The target is a bacterial DUF1573 domain-containing protein, possibly a single domain of it: MKKVFWLASIVFIAAVGCNTASTETEEVSTDLVNNPNSASEDNAEDAENLPKIEFEETVIDFGEISQGEKVKQRFRFKNTGKSNLIISNASGSCGCTVPLWPKQPIKPGQEGEIEVVFNSNGKQGRVHNTVTLIANTMPNKTVVALKGDVIVPNK

We start from this 78-residue helical minibinder: SERERKMREYFRKVMRLRPGQDEEMVRILREFREDFGEDMEEMYTELYQRLLREAPDDEEMQRVLLRFHRLYERMQNQ

Predicted starting complex, target first:
Amino acid sequence: MKKVFWLASIVFIAAVGCNTASTETEEVSTDLVNNPNSASEDNAEDAENLPKIEFEETVIDFGEISQGEKVKQRFRFKNTGKSNLIISNASGSCGCTVPLWPKQPIKPGQEGEIEVVFNSNGKQGRVHNTVTLIANTMPNKTVVALKGDVIVPNK
Amino acid sequence: SERERKMREYFRKVMRLRPGQDEEMVRILREFREDFGEDMEEMYTELYQRLLREAPDDEEMQRVLLRFHRLYERMQNQ
């Protein structure tokens, strides 16, 4: 199914808007469509034919672990768009690495996964680590997260 | 190496593209296919990944790259 609402970004001009902005209704910020005006039919068609990354879960809670342990979690996704998905980078915040992510194009309808490893060495308490993918999606960045608690074993 | 030198040349050619340059995009893609032959798909994937990493926050370049990729897919389906 498609979101045909790309023109919604009449943001502005009216921006004088600094005071008349109808923010809530306009800023869906998650739209794939180019806000300013992809007036060209080709631009709208390009947006409709984008690859799309749909993760089964965008946040995984690994529960409690003892400091020094490593957590290995897989974020599974599907390309629900209409063109090949190409991932160019996958990186994690401090303490997280992404040793495995698909290097080959992912066809429409195909599934993939990234493997995220969190090393709790030197960490304690509640953690919330992010993993950022760079891909040929709009926007190019997709973020998923690991969260959980690291307890110190000497207690 | 000669392959890496060619990849850098194509990287620069694509980075100079602007929206609406379909004919130039197609020309670049045809040259790329001639240069890499049987390795076209592998080398294109590598090129495209480099381009995506270079400008992750540049909306204009993102649109250019999406169009470039669509033209690539059309060419490969001929």
């Amino acid at each position: 199914m498609k979101k045909v609402f790309w023109l919604a970004s009449i943001v502005f001009i009216a921006a004088v808007g600094c005071n008349t902005a109808s923010t809530e209704t306009e800023e869906v910020s998650t739209d794939l469509v180019n806000n300013p005006n992809s007036a060209s039919e080709d631009n709208a068609e390009d947006a409709e034919n984008l690859p799309k990354i749909e993760f089964e879960e965008t946040v995984i809670d690994f529960g409690e672990i003892s400091q020094g342990e490593k957590v290995k979690q897989r974020f599974r996704f599907k390309n629900t768009g209409k063109s090949n998905l190409i991932i160019s980078n996958a990186s994690g915040s401090c303490g997280c690495t992404v040793p495995l992510w698909p290097k080959q194009p992912i066809k429409p309808g195909q599934e993939g996964e990234i493997e995220v490893v969190f090393n709790s060495n030197g960490k304690q308490g509640r953690v919330h680590n992010t993993v950022t993918l760079i891909a040929n999606t709009m926007p190019n960045k997709t973020v998923v997260a690991l969260k959980g608690d690291v307890i110190v074993p000497n207690k | 190496s000669e392959r890496e030198r060619k990849m850098r040349e194509y990287f620069r050619k694509v980075m100079r593209l602007r929206p609406g340059q379909d004919e130039e995009m197609v020309r670049i893609l045809r040259e790329f296919r001639e240069d890499f032959g049987e390795d076209m798909e592998e080398m294109y994937t590598e090129l495209y990944q480099r381009l995506l990493r270079e400008a992750p926050d540049d909306e204009e370049m993102q649109r250019v790259l999406l169009r470039f990729h669509r033209l690539y897919e059309r060419m490969q389906n001929q």

The site is built mostly from loops, which supply the target's L50, S83, N84, I86, I87, W101, K103, P105, N136, T137, M138 and N140. Strands add S88, I134, A135 and K141, and the helical part adds D46 and N49. The binder meets this surface mainly with helices 3 and 4 and the loop between them. Every structure and outcome here comes from computation, so treat the effects as plausible but untested.

## Round 1: Q49V and H69T

We begin with Q49V in the binder's helix 3 and H69T in helix 4, and computed binding goes down. Q49 lies against the target's I86 and S88 and hydrogen bonds to the backbone of I87 and K103, while H69 only grazes the target's N84, I86 and N136. Valine cannot make those side-chain hydrogen bonds, and both newcomers are β-branched, which helices tend to dislike. But the variant has no reliable pose, and we cannot separate the two substitutions. The starting design remains the running best.

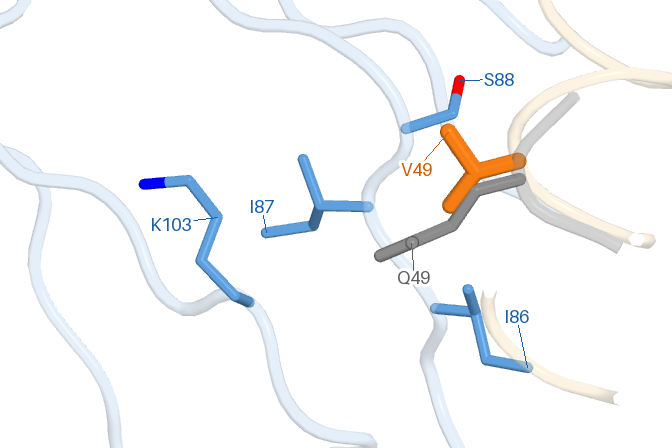
Q49V overlaid on the earlier pose near I86, I87, S88 and K103, with the old side chain gray, the new one orange and target residues blue. These views use one predicted model apiece and draw its polar contacts as dashes; the text goes by what most predictions agree on, which may be fewer bonds.

## Round 2: R53A and E73K

Pairing R53A in helix 3 with E73K in helix 4 is predicted to destabilize the complex. R53 rests on the target's S88 and N89 and hydrogen bonds to the S88 backbone; E73 bonds to the backbone of the target's N84. Alanine removes the first side chain's reach, and lysine reverses the second's charge. With no trustworthy placement for the variant, either could be responsible, and we keep neither.

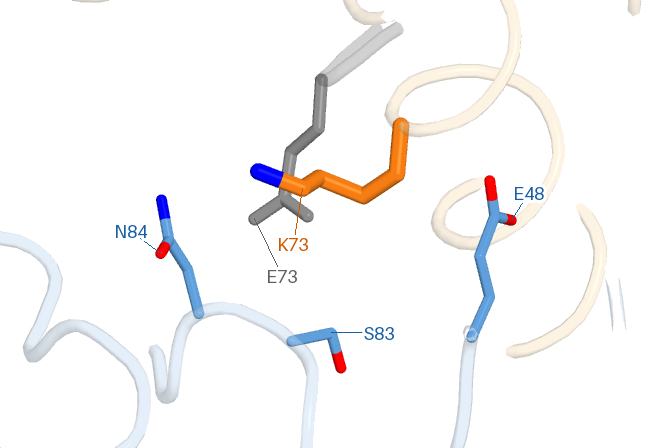
E73K with the target's E48, S83 and N84.

## Round 3: Q49R and R70K

With Q49R in helix 3 and R70K in helix 4, predicted binding is weaker. Arginine replaces the amide that bonds to the target's I87 and K103 backbone. Lysine keeps the charge with which R70 pairs with the target's E45 and D46, but offers fewer hydrogen-bonding options. The new pose is too uncertain to show which matters, so we stay with the starting design.

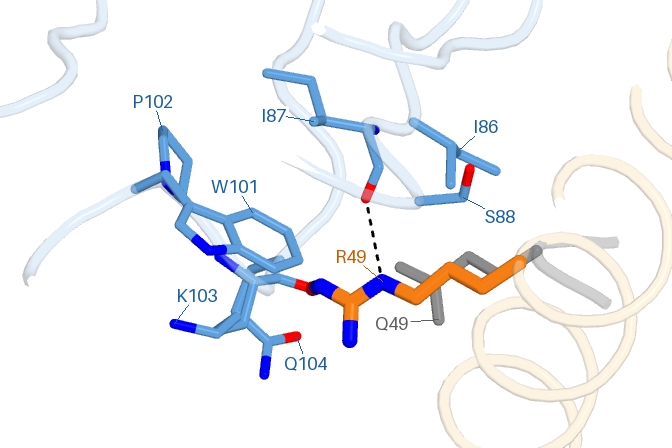
Q49R among target residues including I86, I87, S88, W101 and K103.

## Round 4: D22R

D22R, in helix 2, leaves computed binding about where it was. D22 sits near the like charge of the target's D42, and arginine removes that pairing, but only brushes the target's E45. Elsewhere, the binder's E73 gains packing on N84, while its Q62 and L66 lose packing on M138 and N136, respectively. These changes may cancel, and the substitution is dropped.

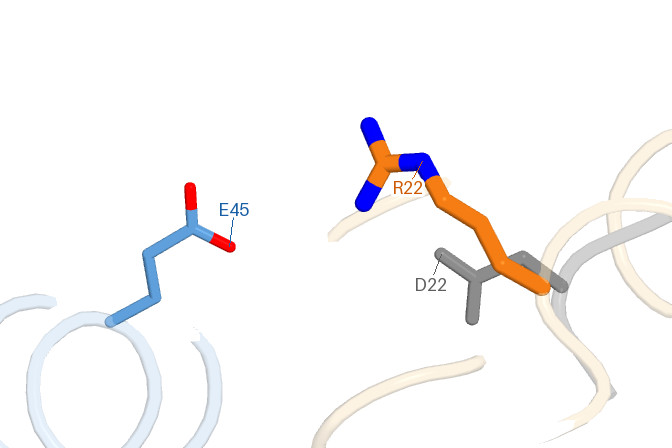
D22R beside the target's E45.

## Round 5: R70F

Next is R70F in helix 4, which comes out level in the prediction. The arginine's salt bridges to the target's E45 and D46 give way to a ring lying on its D46 and N49. The binder's R74 also loses its bridge to E45. Apparently nonpolar packing can stand in for charge pairing here, but the running best does not change.

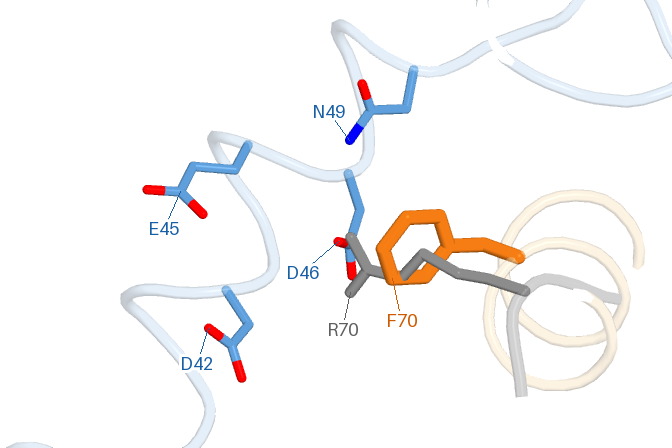
R70F with the target's D42, E45, D46 and N49.

## Round 6: R53G

R53G, late in helix 3, makes predicted binding much stronger. The arginine's packing on the target's S88 and N89 disappears, along with its hydrogen bond, and glycine only skims S88. The binder's Q62 also loses contact with M138. Lost contacts hardly explain a gain; one possibility is that removing the side chain lets the helix settle better against the target. Alanine was tried only alongside E73K, so we cannot say whether it would serve too. R53G becomes the running best.

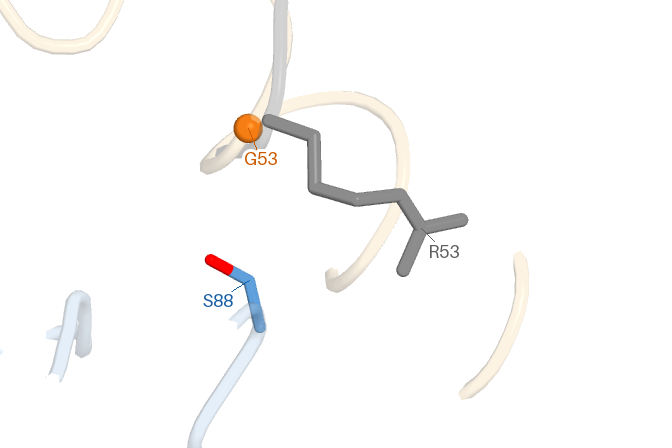
R53G near the target's S88, with the old binder overlaid on the new pose.

## Round 7: L66F

When we make L66F in helix 4, computed binding goes down sharply. Leucine nestles against the target's L50 and N136, whereas the phenylalanine variant cannot be placed with confidence. Both are hydrophobic, so the likely trouble is the larger, rigid ring. L66 stays.

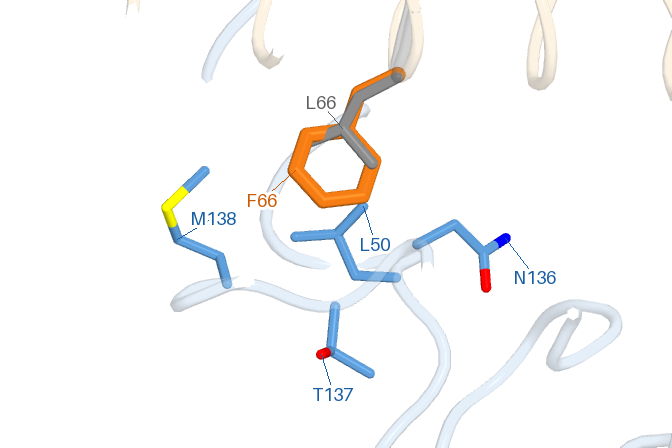
L66F overlaid on the earlier pose, with the target's L50, N136, T137 and M138.

## Round 8: E73N

E73N, further along helix 4, comes out far behind in the prediction. Glutamate hydrogen bonds to the backbone of the target's N84; asparagine makes only glancing contact with S83, and the binder's pose shifts. Shorter and uncharged, it probably cannot hold this anchor. That would also fit round 2, where lysine could not accept a hydrogen bond. We keep E73.

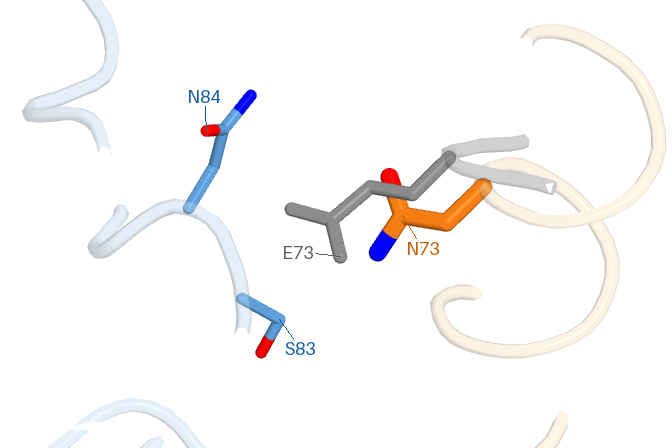
E73N beside the target's S83 and N84.

## Round 9: G20S

The substitution G20S, in the loop before helix 2, is predicted to destabilize the complex severely. Neither residue makes steady contact with the target, so the interface offers no explanation. Glycine may permit a turn that the binder's own fold needs, and it stays.

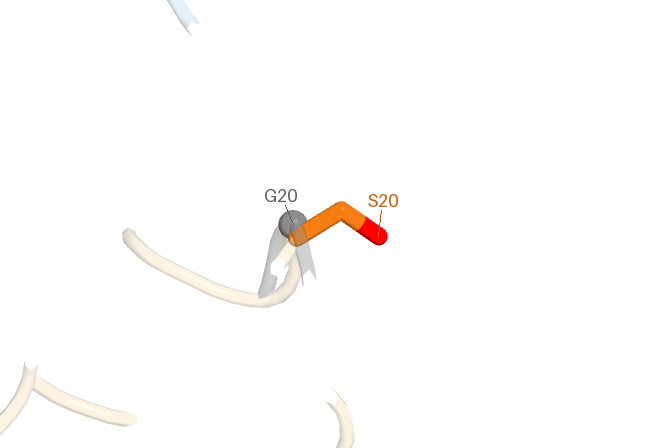
G20S, with the old binder overlaid on the new pose and no target residue close enough to draw.

## Round 10: R70L

With R70L in helix 4, computed binding goes up. Leucine gives up the salt bridges to the target's E45 and D46, keeps packing on D46 and N49, and reaches L50. The binder's L66 gains contact with M138 and its E73 with S83 and N84, though its R67 loses a bridge to D42. Phenylalanine did not reach L50, so leucine's shape may be what completes this hydrophobic patch. The running best now carries R53G and R70L.

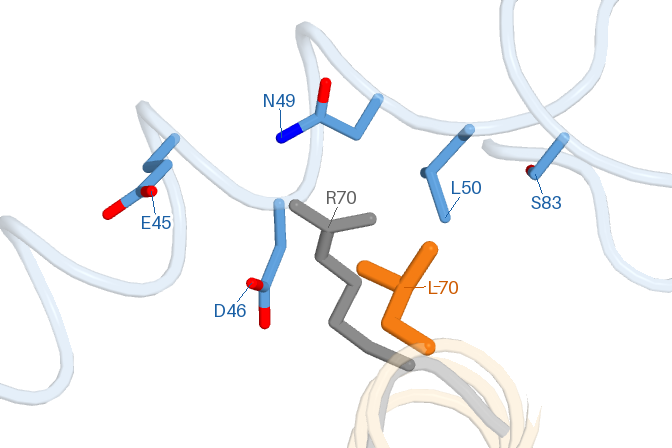
R70L with the target's E45, D46, N49, L50 and S83.

## Round 11: L66F

We try L66F on this new background, and predicted binding is much weaker. The ring leaves the target's N136 and M138 and lies on D46, N49, L50 and P51. The binder's R63 picks up M138, but its L70 loses L50. Phenylalanine seems to crowd its neighbor out of the patch, which supports the idea of a poor fit in round 7. We retain leucine.

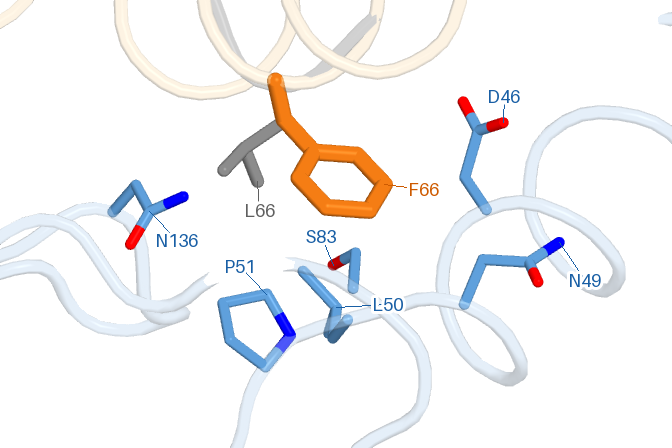
L66F near the target's D46, N49, L50, P51 and N136, with the old binder overlaid on the new pose.

## Round 12: E23R

E23R reverses a charge in helix 2, and predicted binding is essentially unchanged. Neither side chain touches the target consistently, which probably explains the indifference. The running best stands.

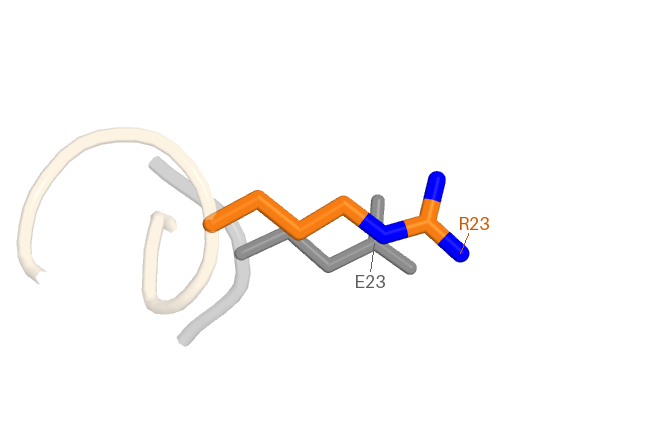
E23R, with no target residue near enough to show.

## Round 13: Y48M and P56Q

Together, Y48M in helix 3 and P56Q in the following loop are predicted to stabilize the complex. Methionine keeps tyrosine's contact with the target's I86 but gives up N136. Glutamine packs on the target's I134 as proline did, without the backbone hydrogen bond to N140. The gains appear elsewhere: the binder's Y44 now lies on I86, and its H69 packs on N84 and hydrogen bonds to N136. A slimmer residue at 48 may make room for them, but neither substitution is tested alone. Both join the running best.

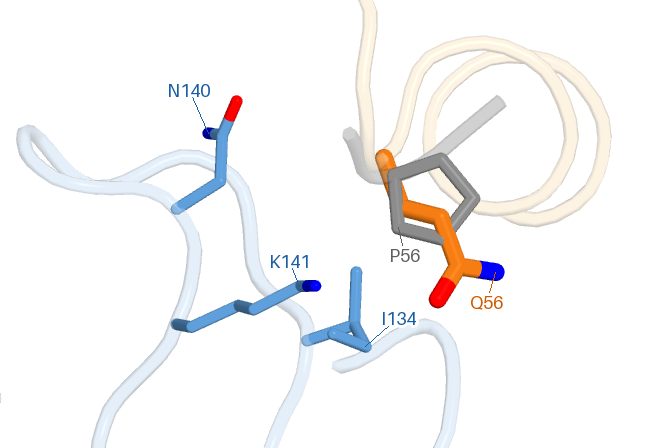
P56Q with the target's I134, N140 and K141.

## Round 14: R33K and E54R

R33K in helix 2 and E54R in helix 3 make little difference to computed binding. One conserves a charge and the other reverses one, but neither position holds a lasting target contact before or after. Neither is carried forward.

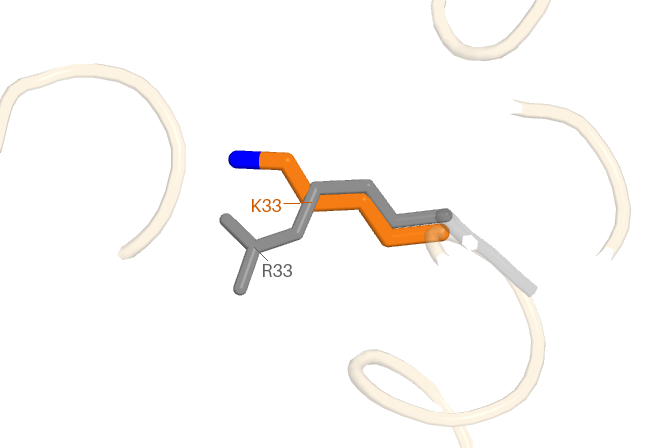
R33K, with no target residue within drawing range.

## Round 15: Q49R

On its own, Q49R in helix 3 ties with the running best in the prediction. Arginine preserves packing on the target's I86 and S88 and the hydrogen bonds to S88 and K103. It loses the bond to the I87 backbone but adds packing on K103, apparently an even trade. This casts suspicion on R70K in round 3, although the background has since changed. Q49 stays.

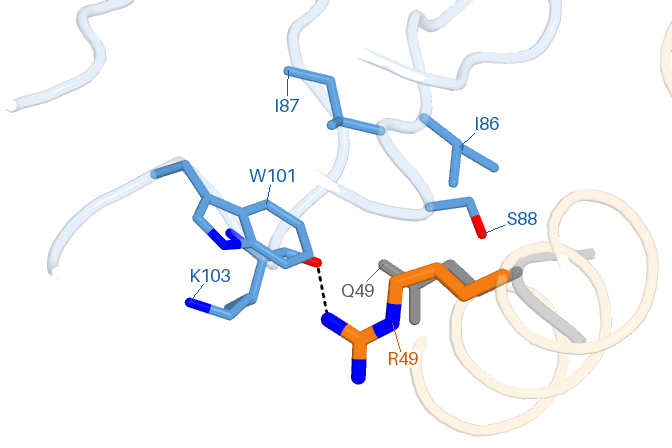
Q49R with the target's I86, I87, S88, W101 and K103.

## Round 16: D22S

D22S, in helix 2, moves computed binding neither up nor down appreciably. By now D22 has no regular target contact, and serine makes none either. As in round 4, this charge seems to matter little, and we leave it.

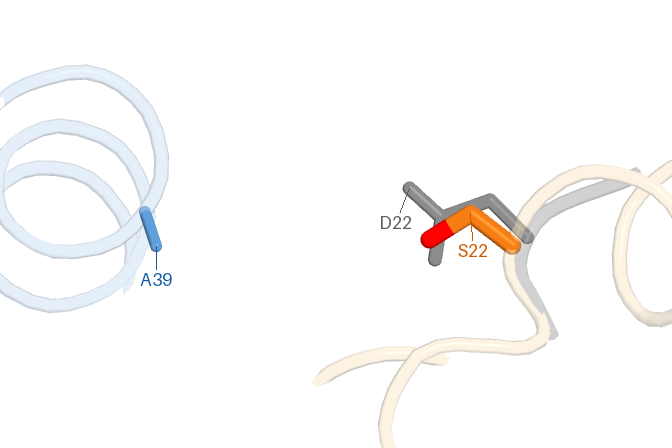
D22S with the target's A39.

## What this target wants

The best design overall comes from round 13 and carries Y48M, R53G, P56Q and R70L. Its interface is confidently modelled, and its predicted binding is far stronger than the starting design's.

Here is its sequence: SERERKMREYFRKVMRLRPGQDEEMVRILREFREDFGEDMEEMYTELMQRLLGEAQDDEEMQRVLLRFHLLYERMQNQ

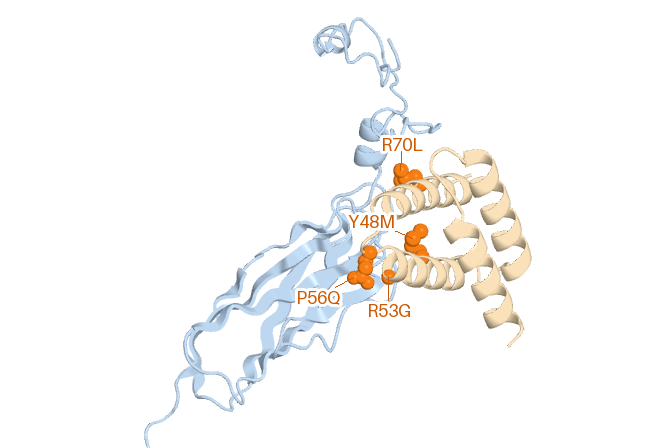
The whole final complex, with the target pale blue, the binder pale orange and the side chains that differ from the start as orange spheres.

On helix 3, the predictions favor glycine over arginine at binder position 53, where the final backbone hydrogen bonds to the target's S88. Position 49 suits a long side chain that can donate hydrogen bonds to the target's backbone, either glutamine or arginine. The binder's Y44 and M48 cover I86, its T45 meets P105, and its L52 lies on S88, A135 and N136. In the loop, its Q56 rests on I134 and D57 pairs with K141. Of these supporting residues, M48 and Q56 are tested only together and the rest not at all.

On helix 4, the predictions favor leucines at 66 and 70, sharing the target's L50, and glutamate at 73 to hold the N84 backbone. The binder's H69 bonds to N84 and N136, its Q62 meets N140, and its R67 pairs with D46.

They argue against an aromatic ring at binder position 66, a shorter neutral residue at 73, and serine in place of G20, even though it lies outside the interface. Charge changes at the periphery bring little. At this site, a well-fitted side chain, or even none, can be worth more in predicted binding than an arginine with polar contacts.